# Minibinder design against a dinitrogenase iron-molybdenum cofactor biosynthesis domain-containing protein

Target, from unclassified Syntrophaceae: MRRIAVCQLAGRIAPLYDTTPEFVVFSIDDKGRVLERWTLNVGSMTSAEQTAMLGQLGVELVICGGAKQECQCHLREHNIRFIDNVIGNVEDAVARCLEGNLRSGEVIN

Starting binder: RSEEFAELYEEAKQQLEKNGFSPSDADEFMESIIQYLANNGDDPDEWEAAVRRILEKLGFPGNKEVVRKLLEILKRFYEFLQEEDQ

Backbone model:
């Protein structure tokens, strides 16, 4: 089982990682099927605290908008990969990611 | 700090809508300038070019008055990003 987290603000991918109010967390089986989908509220946390929480949850990949260098460093320290500068809908981004077709900087309709 | 960002975002979005942006175009503009600032927006001499590139991508011709207003919005997010995380 693998976990992916997506930053969300008001139903879209949050434009900035360090101020995201929540993550949508997807648990994915070894065949790429989504087993669980739930929301984690992090709006009261610092960026370091939210990254540590993702590490405790076993998140291996973050999909986000902009991410300042300090936040990128925190993610790397926890061995969490990221695809940044994504614009669009959370579900569509995950679908592209599971197909191997999501890249940093992508604008999804 | 998350609440402060959300308030700034909503205020700026409302300003864009009053200047003729659809809600979805306002979101895409806001998201694009925030990404620009997060990645490399430290040179104010480049801000107008960045705004014009984003407008062109969205299909909006920007007159000088509209661009000036958008630069004010960009500056507000720049200042927010210079604040330290609490």
């Amino acid at each position: 089982m693998r976990r992916i987290a997506v930053c969300q603000l008001a139903g879209r991918i949050a434009p900035l990682y360090d101020t995201t109010p929540e993550f949508v967390v997807f648990s994915i089986d070894d065949k790429g099927r989504v087993l669980e989908r739930w929301t984690l509220n992090v709006g009261s946390m610092t960026s370091a605290e939210q990254t540590a929480m993702l590490g405790q949850l076993g998140v291996e990949l973050v999909i986000c908008g902009g991410a300042k260098q300090e936040c990128q460093c925190h993610l790397r320290e926890h061995n969490i990969r990221f695809i940044d500068n994504v614009i669009g809908n959370v579900e569509d981004a995950v679908a592209r990611c599971l197909e191997g077709n999501l890249r940093s900087g992508e604008v999804i309709n | 700090r998350s609440e402060e960002f959300a308030e700034l975002y909503e205020e700026a979005k409302q300003q864009l809508e009053k200047n003729g942006f659809s809600p979805s175009d306002a979101d895409e503009f806001m998201e694009s300038i925030i990404q620009y600032l997060a990645n490399n927006g430290d040179d104010p001499d480049e801000w107008e070019a960045a705004v014009r590139r984003i407008l062109e991508k969205l299909g909006f011709p920007g007159n000088k008055e509209v661009v000036r207003k958008l630069l004010e919005i960009l500056k507000r997010f720049y200042e927010f990003l210079q604040e330290e995380d609490q």

All structures and binding effects described here are computed predictions, not laboratory measurements.

## Round 1: F5Q

F5Q, in the binder's first helix, is predicted to bind much more weakly than the starting design, which remains the reference (the best design so far). F5 rests against target P15, L16 and T19, while the glutamine variant cannot be placed reliably. A polar amide probably substitutes poorly for an aromatic ring on this largely nonpolar patch.

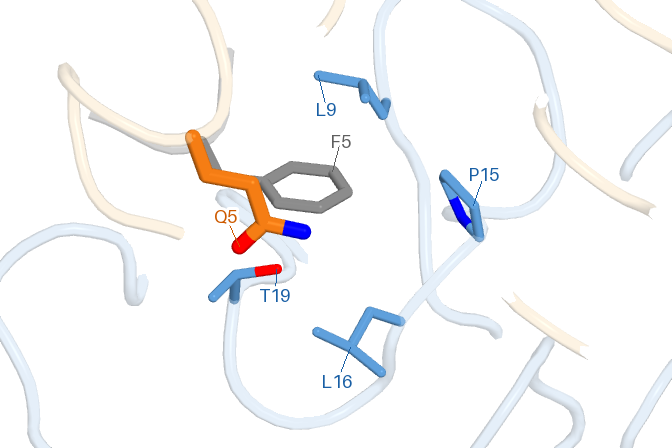
F5Q laid onto the reference pose near target P15, L16 and T19, with the old side chain gray, the new one orange and target residues blue. In every panel, a dashed line is a polar contact in that particular model; the description keeps to bonds found in a majority of the models.

## Round 2: S2Y

Changing S2 to tyrosine is expected to hurt badly, and the reference stays. The serine sits at the start of helix 1, against target T19 and G43. No dependable binding pose emerges with tyrosine, whose ring may be too large for this spot.

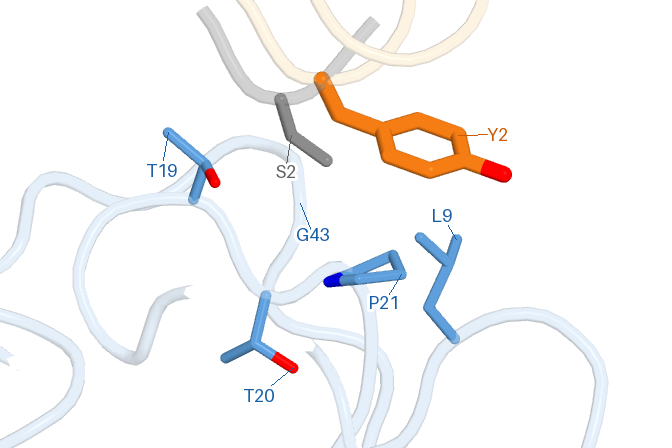
S2Y beside target T19, P21 and G43.

## Round 3: Q35H

With Q35H in helix 2, the binder is predicted to bind far worse, so the change is dropped. Q35 hydrogen-bonds to the backbone of target N85 and lies against N85 and I87. The variant's pose is uncertain, but a rigid, polar imidazole may reproduce neither glutamine's reach nor its fit.

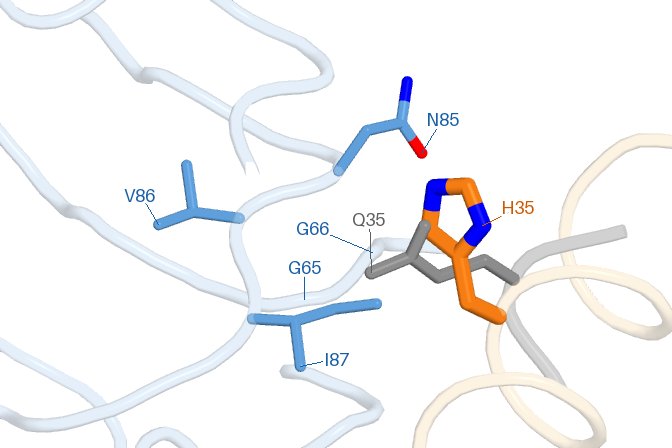
Q35H near target N85, V86 and I87.

## Round 4: I34M and L81V

Together, I34M and L81V are predicted to be very harmful, and neither is kept. I34 in helix 2 contacts target P15 and L16. L81 in helix 4 also meets L16, and its backbone hydrogen-bonds to target K68. The variant has no clear placement. Reshaping the hydrophobic cover over L16 could be the cause, though neither change can be blamed individually.

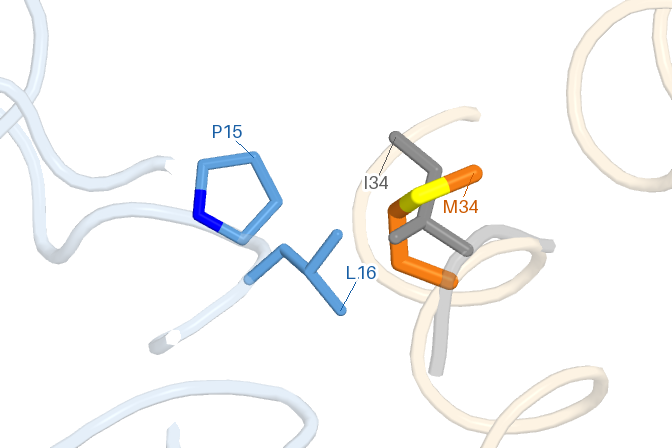
I34M laid onto the reference pose, with target P15 and L16.

## Round 5: E31Q

E31Q is expected to hurt severely and is discarded. From helix 2, E31 forms a salt bridge with target R12 and leans on I87. Glutamine is similar in size but neutral, so the loss of a well-defined pose suggests that the charge matters.

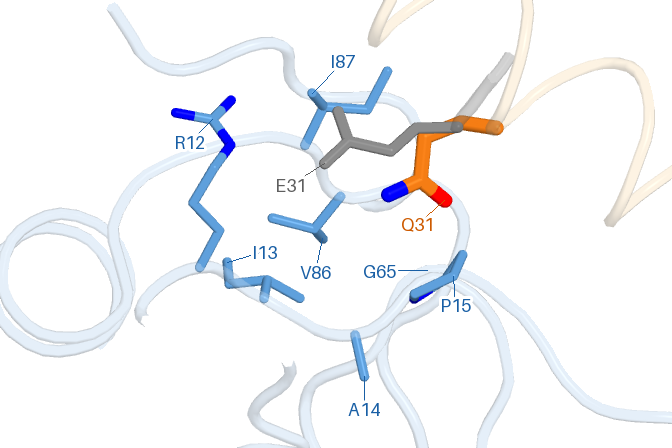
E31Q with target R12, P15 and I87.

## Round 6: E28K

The E28K variant is predicted to bind more weakly, leaving the reference in place. E28, in helix 2, only grazes target V107, whereas lysine hydrogen-bonds to target N109. The contacts do not explain the decline, but they show that an added hydrogen bond need not improve a design.

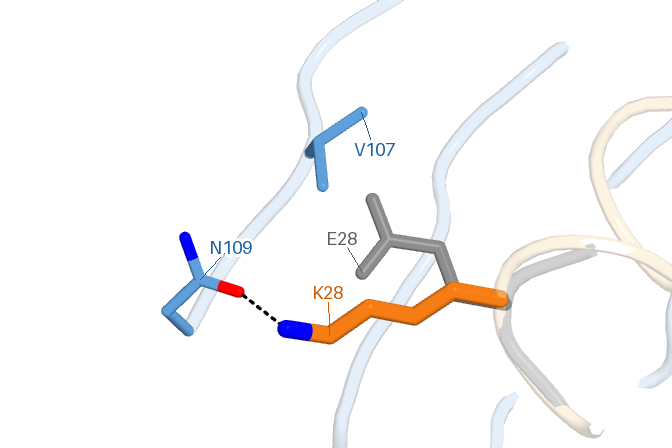
E28K alongside target V107 and N109.

## Round 7: Q86I

Q86I, at the binder's C-terminus, is predicted to be harmful and is not retained. Q86 has no lasting contact with the target, yet the isoleucine variant lacks a reliable pose. The contacts offer no reason for this.

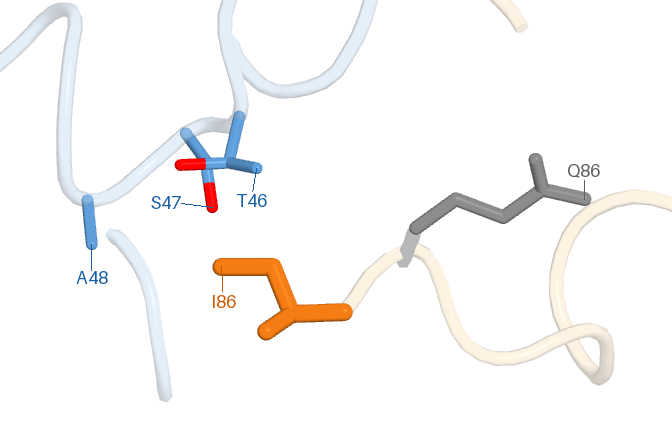
Q86I with target T46, S47 and A48.

## Round 8: K69L

Replacing the binder's K69 with leucine is expected to hurt greatly, so lysine stays. This helix 4 residue makes no steady target contact, but the modelled complex becomes uncertain without it. Any effect is presumably indirect, perhaps through the binder's own fold.

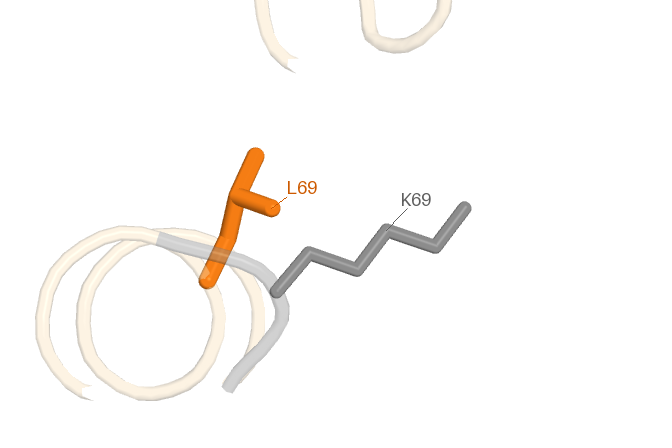
K69L, with no target residue close enough to be drawn.

## Round 9: F5P

F5P is predicted to bind much worse and is set aside. It removes the ring that covers target P15, L16 and T19, and no convincing pose remains. Proline also lacks a backbone NH and may distort helix 1, though the glutamine result suggests that losing the ring is damaging enough.

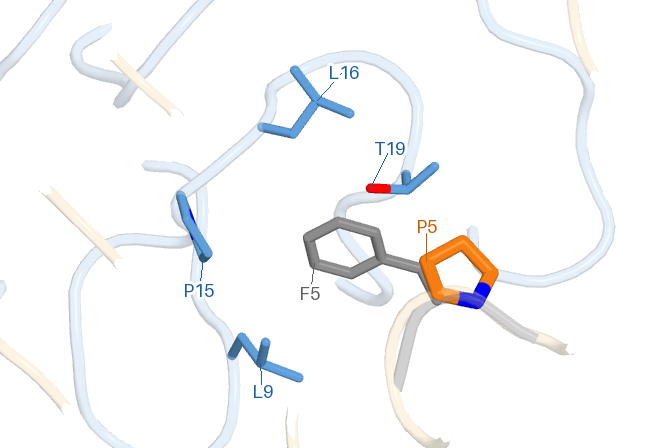
F5P laid onto the reference pose, near target P15, L16 and T19.

## Round 10: A38V

A38V, in helix 2, is predicted to bind much more tightly and becomes the reference. Alanine touches only target G66, while valine also reaches target K68. Glycine leaves the target's backbone exposed, and valine's extra methyl groups probably fill spare room along this loop. The predicted gain comes even though binder Q35 loses contact with target I87.

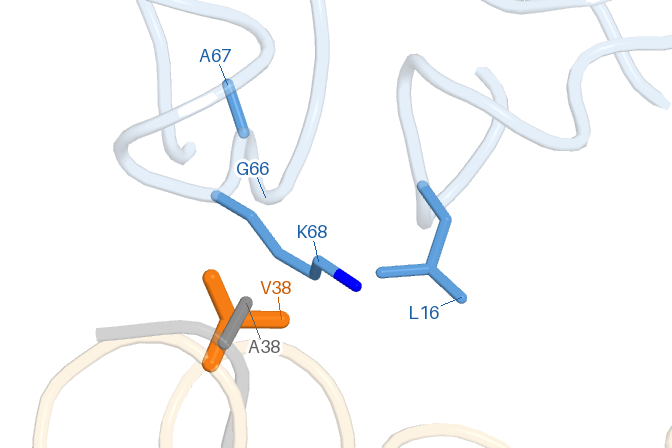
A38V against target G66, A67 and K68.

## Round 11: S2T and E84M

The pair S2T and E84M is expected to help, and both join A38V in the reference. In the previous reference, S2 hydrogen-bonds to the backbone of target T19 and touches G43. Threonine sits against T19, P21 and G43, adding a methyl group without tyrosine's bulk.

E84, in helix 4, forms a salt bridge with target K68 but lies close to the like-charged D18. Methionine gives up that bridge and settles against target L16, D18 and T19. Binder R1 is also no longer close to target K68. Better packing and less repulsion are plausible reasons, but the credit cannot be divided between the changes.

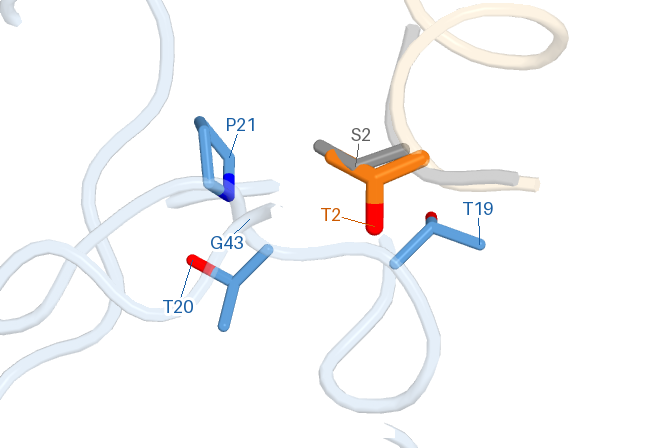
S2T with target T19, P21 and G43.

## Round 12: R1K and F5T

Combining R1K with F5T is predicted to be highly harmful, and the reference is unchanged. By now the N-terminal R1 only brushes target T19, while F5 still covers P15, L16 and T19. The variant cannot be positioned with confidence. Earlier results make the lost ring the likelier cause, although R1K is not tested alone.

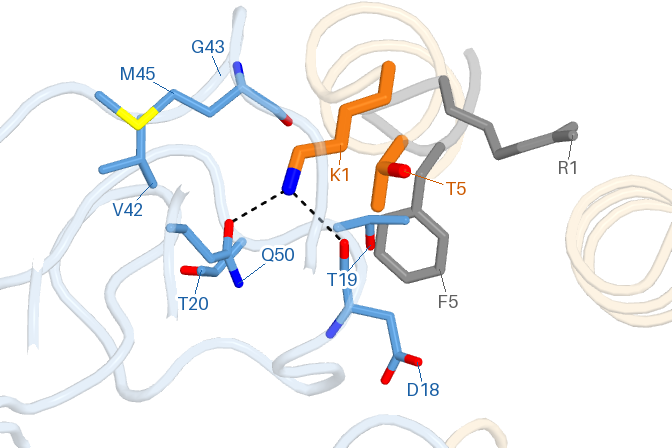
R1K and F5T near target D18, T19 and G43.

## Round 13: E28K

On the current reference, E28K is again predicted to bind worse and is dropped. Glutamate makes glancing contact with target I87, V107 and N109, and lysine only skims R12 and N109. Binder M84 also loses its contact with target L16. A positive charge near R12 might be unfavorable, but these faint contacts do not settle the cause.

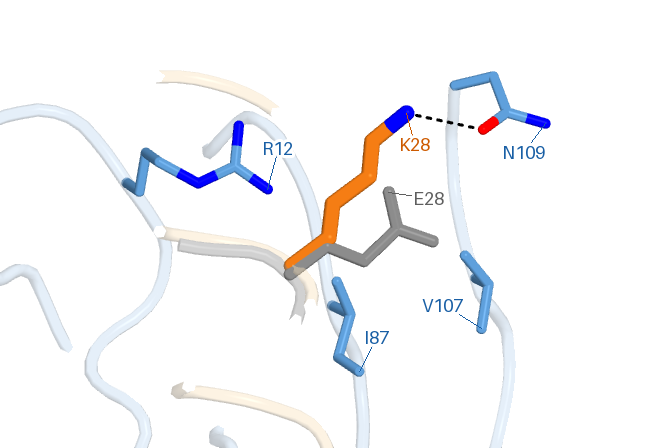
E28K with target R12, I87, V107 and N109.

## Round 14: Q35I

Q35I is predicted to bind better and is carried into the reference. Glutamine's contact at this stage is with target N85, including the backbone hydrogen bond. Isoleucine gives up that bond but nestles against G65, N85 and I87, and binder E31 gains contact with target P15. Taken with the histidine result, this suggests that a well-fitting aliphatic side chain is worth more here than hydrogen-bonding ability.

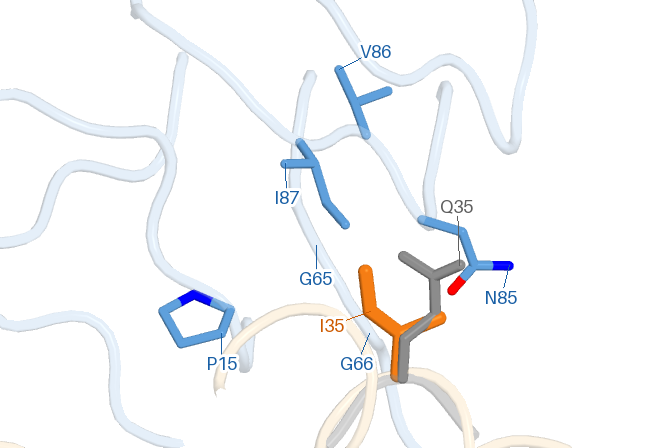
Q35I among target G65, N85 and I87.

## Round 15: E28D

Shortening E28 to aspartate is expected to hurt, so glutamate is retained. D28 forms a salt bridge with target R12 in place of light contacts with I87, V107 and N109. That looks favorable, and the contacts leave the result unexplained. Since both aspartate and lysine fare worse, charge alone cannot account for the preference.

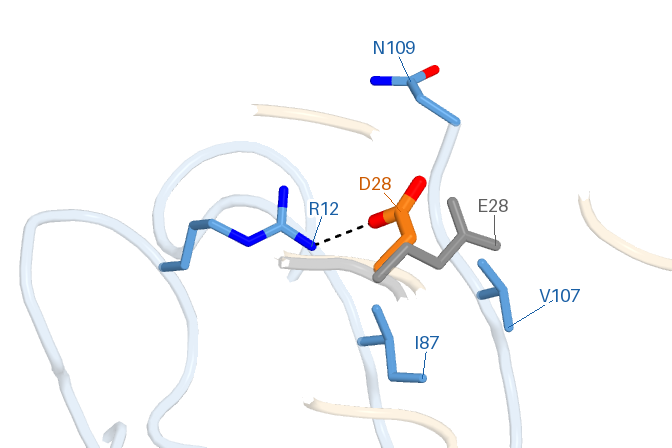
E28D near target R12, I87 and V107.

## Round 16: F5K

With F5K, the binder is predicted to bind far more weakly, and the reference stands. The contacts of F5 with target P15, L16 and T19 give way to an uncertain pose. Lysine is long but flexible and charged, and like the other replacements it probably cannot supply the ring's broad nonpolar face.

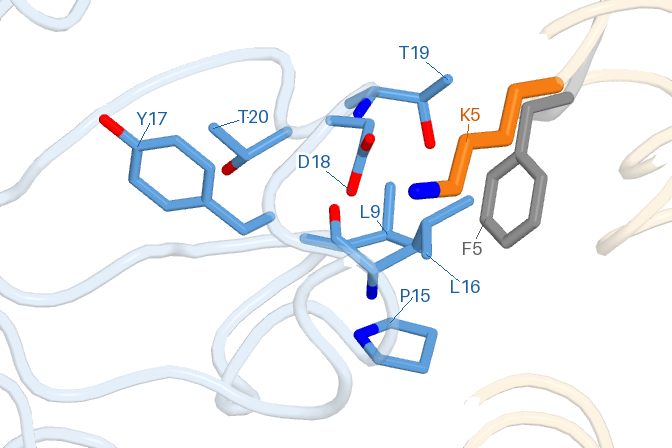
F5K laid onto the reference pose, with target P15, L16 and T19.

## Final design

The best design carries S2T, Q35I, A38V and E84M. It is predicted to bind much better than the starting binder, with a confidently modelled interface.

Final binder: RTEEFAELYEEAKQQLEKNGFSPSDADEFMESIIIYLVNNGDDPDEWEAAVRRILEKLGFPGNKEVVRKLLEILKRFYEFLQEMDQ

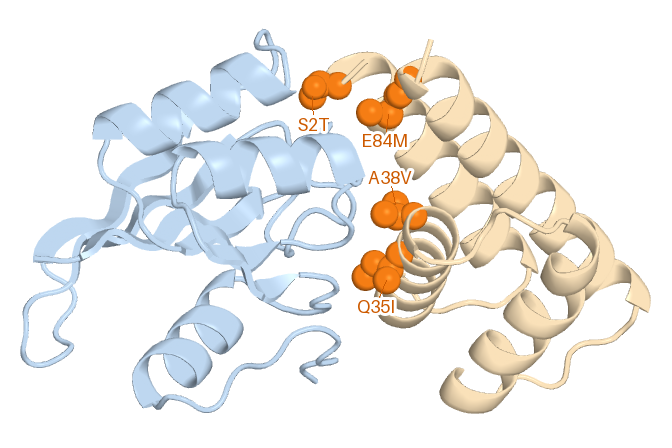
The whole final complex, with the target pale blue, the binder pale orange and side chains that differ from the start shown as orange spheres.

## What this target wants

The predictions favor hydrophobic cover over the target loop containing P15, L16 and T19. Binder F5 is central, supported by Y9, I34, F80, L81 and M84. At position 2, a small hydroxyl-bearing residue suits the space by target P21 and G43, although T2 and M84 are supported only as a pair.

Along helix 2, the models prefer branched aliphatic side chains: I35 against target G65, N85 and I87, and V38 against target G66, A67 and K68. They also favor a negative charge at binder position 31, facing target R12. Binder N39 hydrogen-bonds to target N85 and binder D85 pairs with target K68, but neither is tested by a change.

The predictions argue against polar residues or proline at binder position 5, a bulky ring at 2, histidine at 35, neutralizing E31, and combining I34M with L81V. They also disfavor hydrophobic swaps at the binder's K69 and Q86, despite their lack of steady target contact, and lysine or aspartate at 28, where new polar contacts bring no predicted benefit.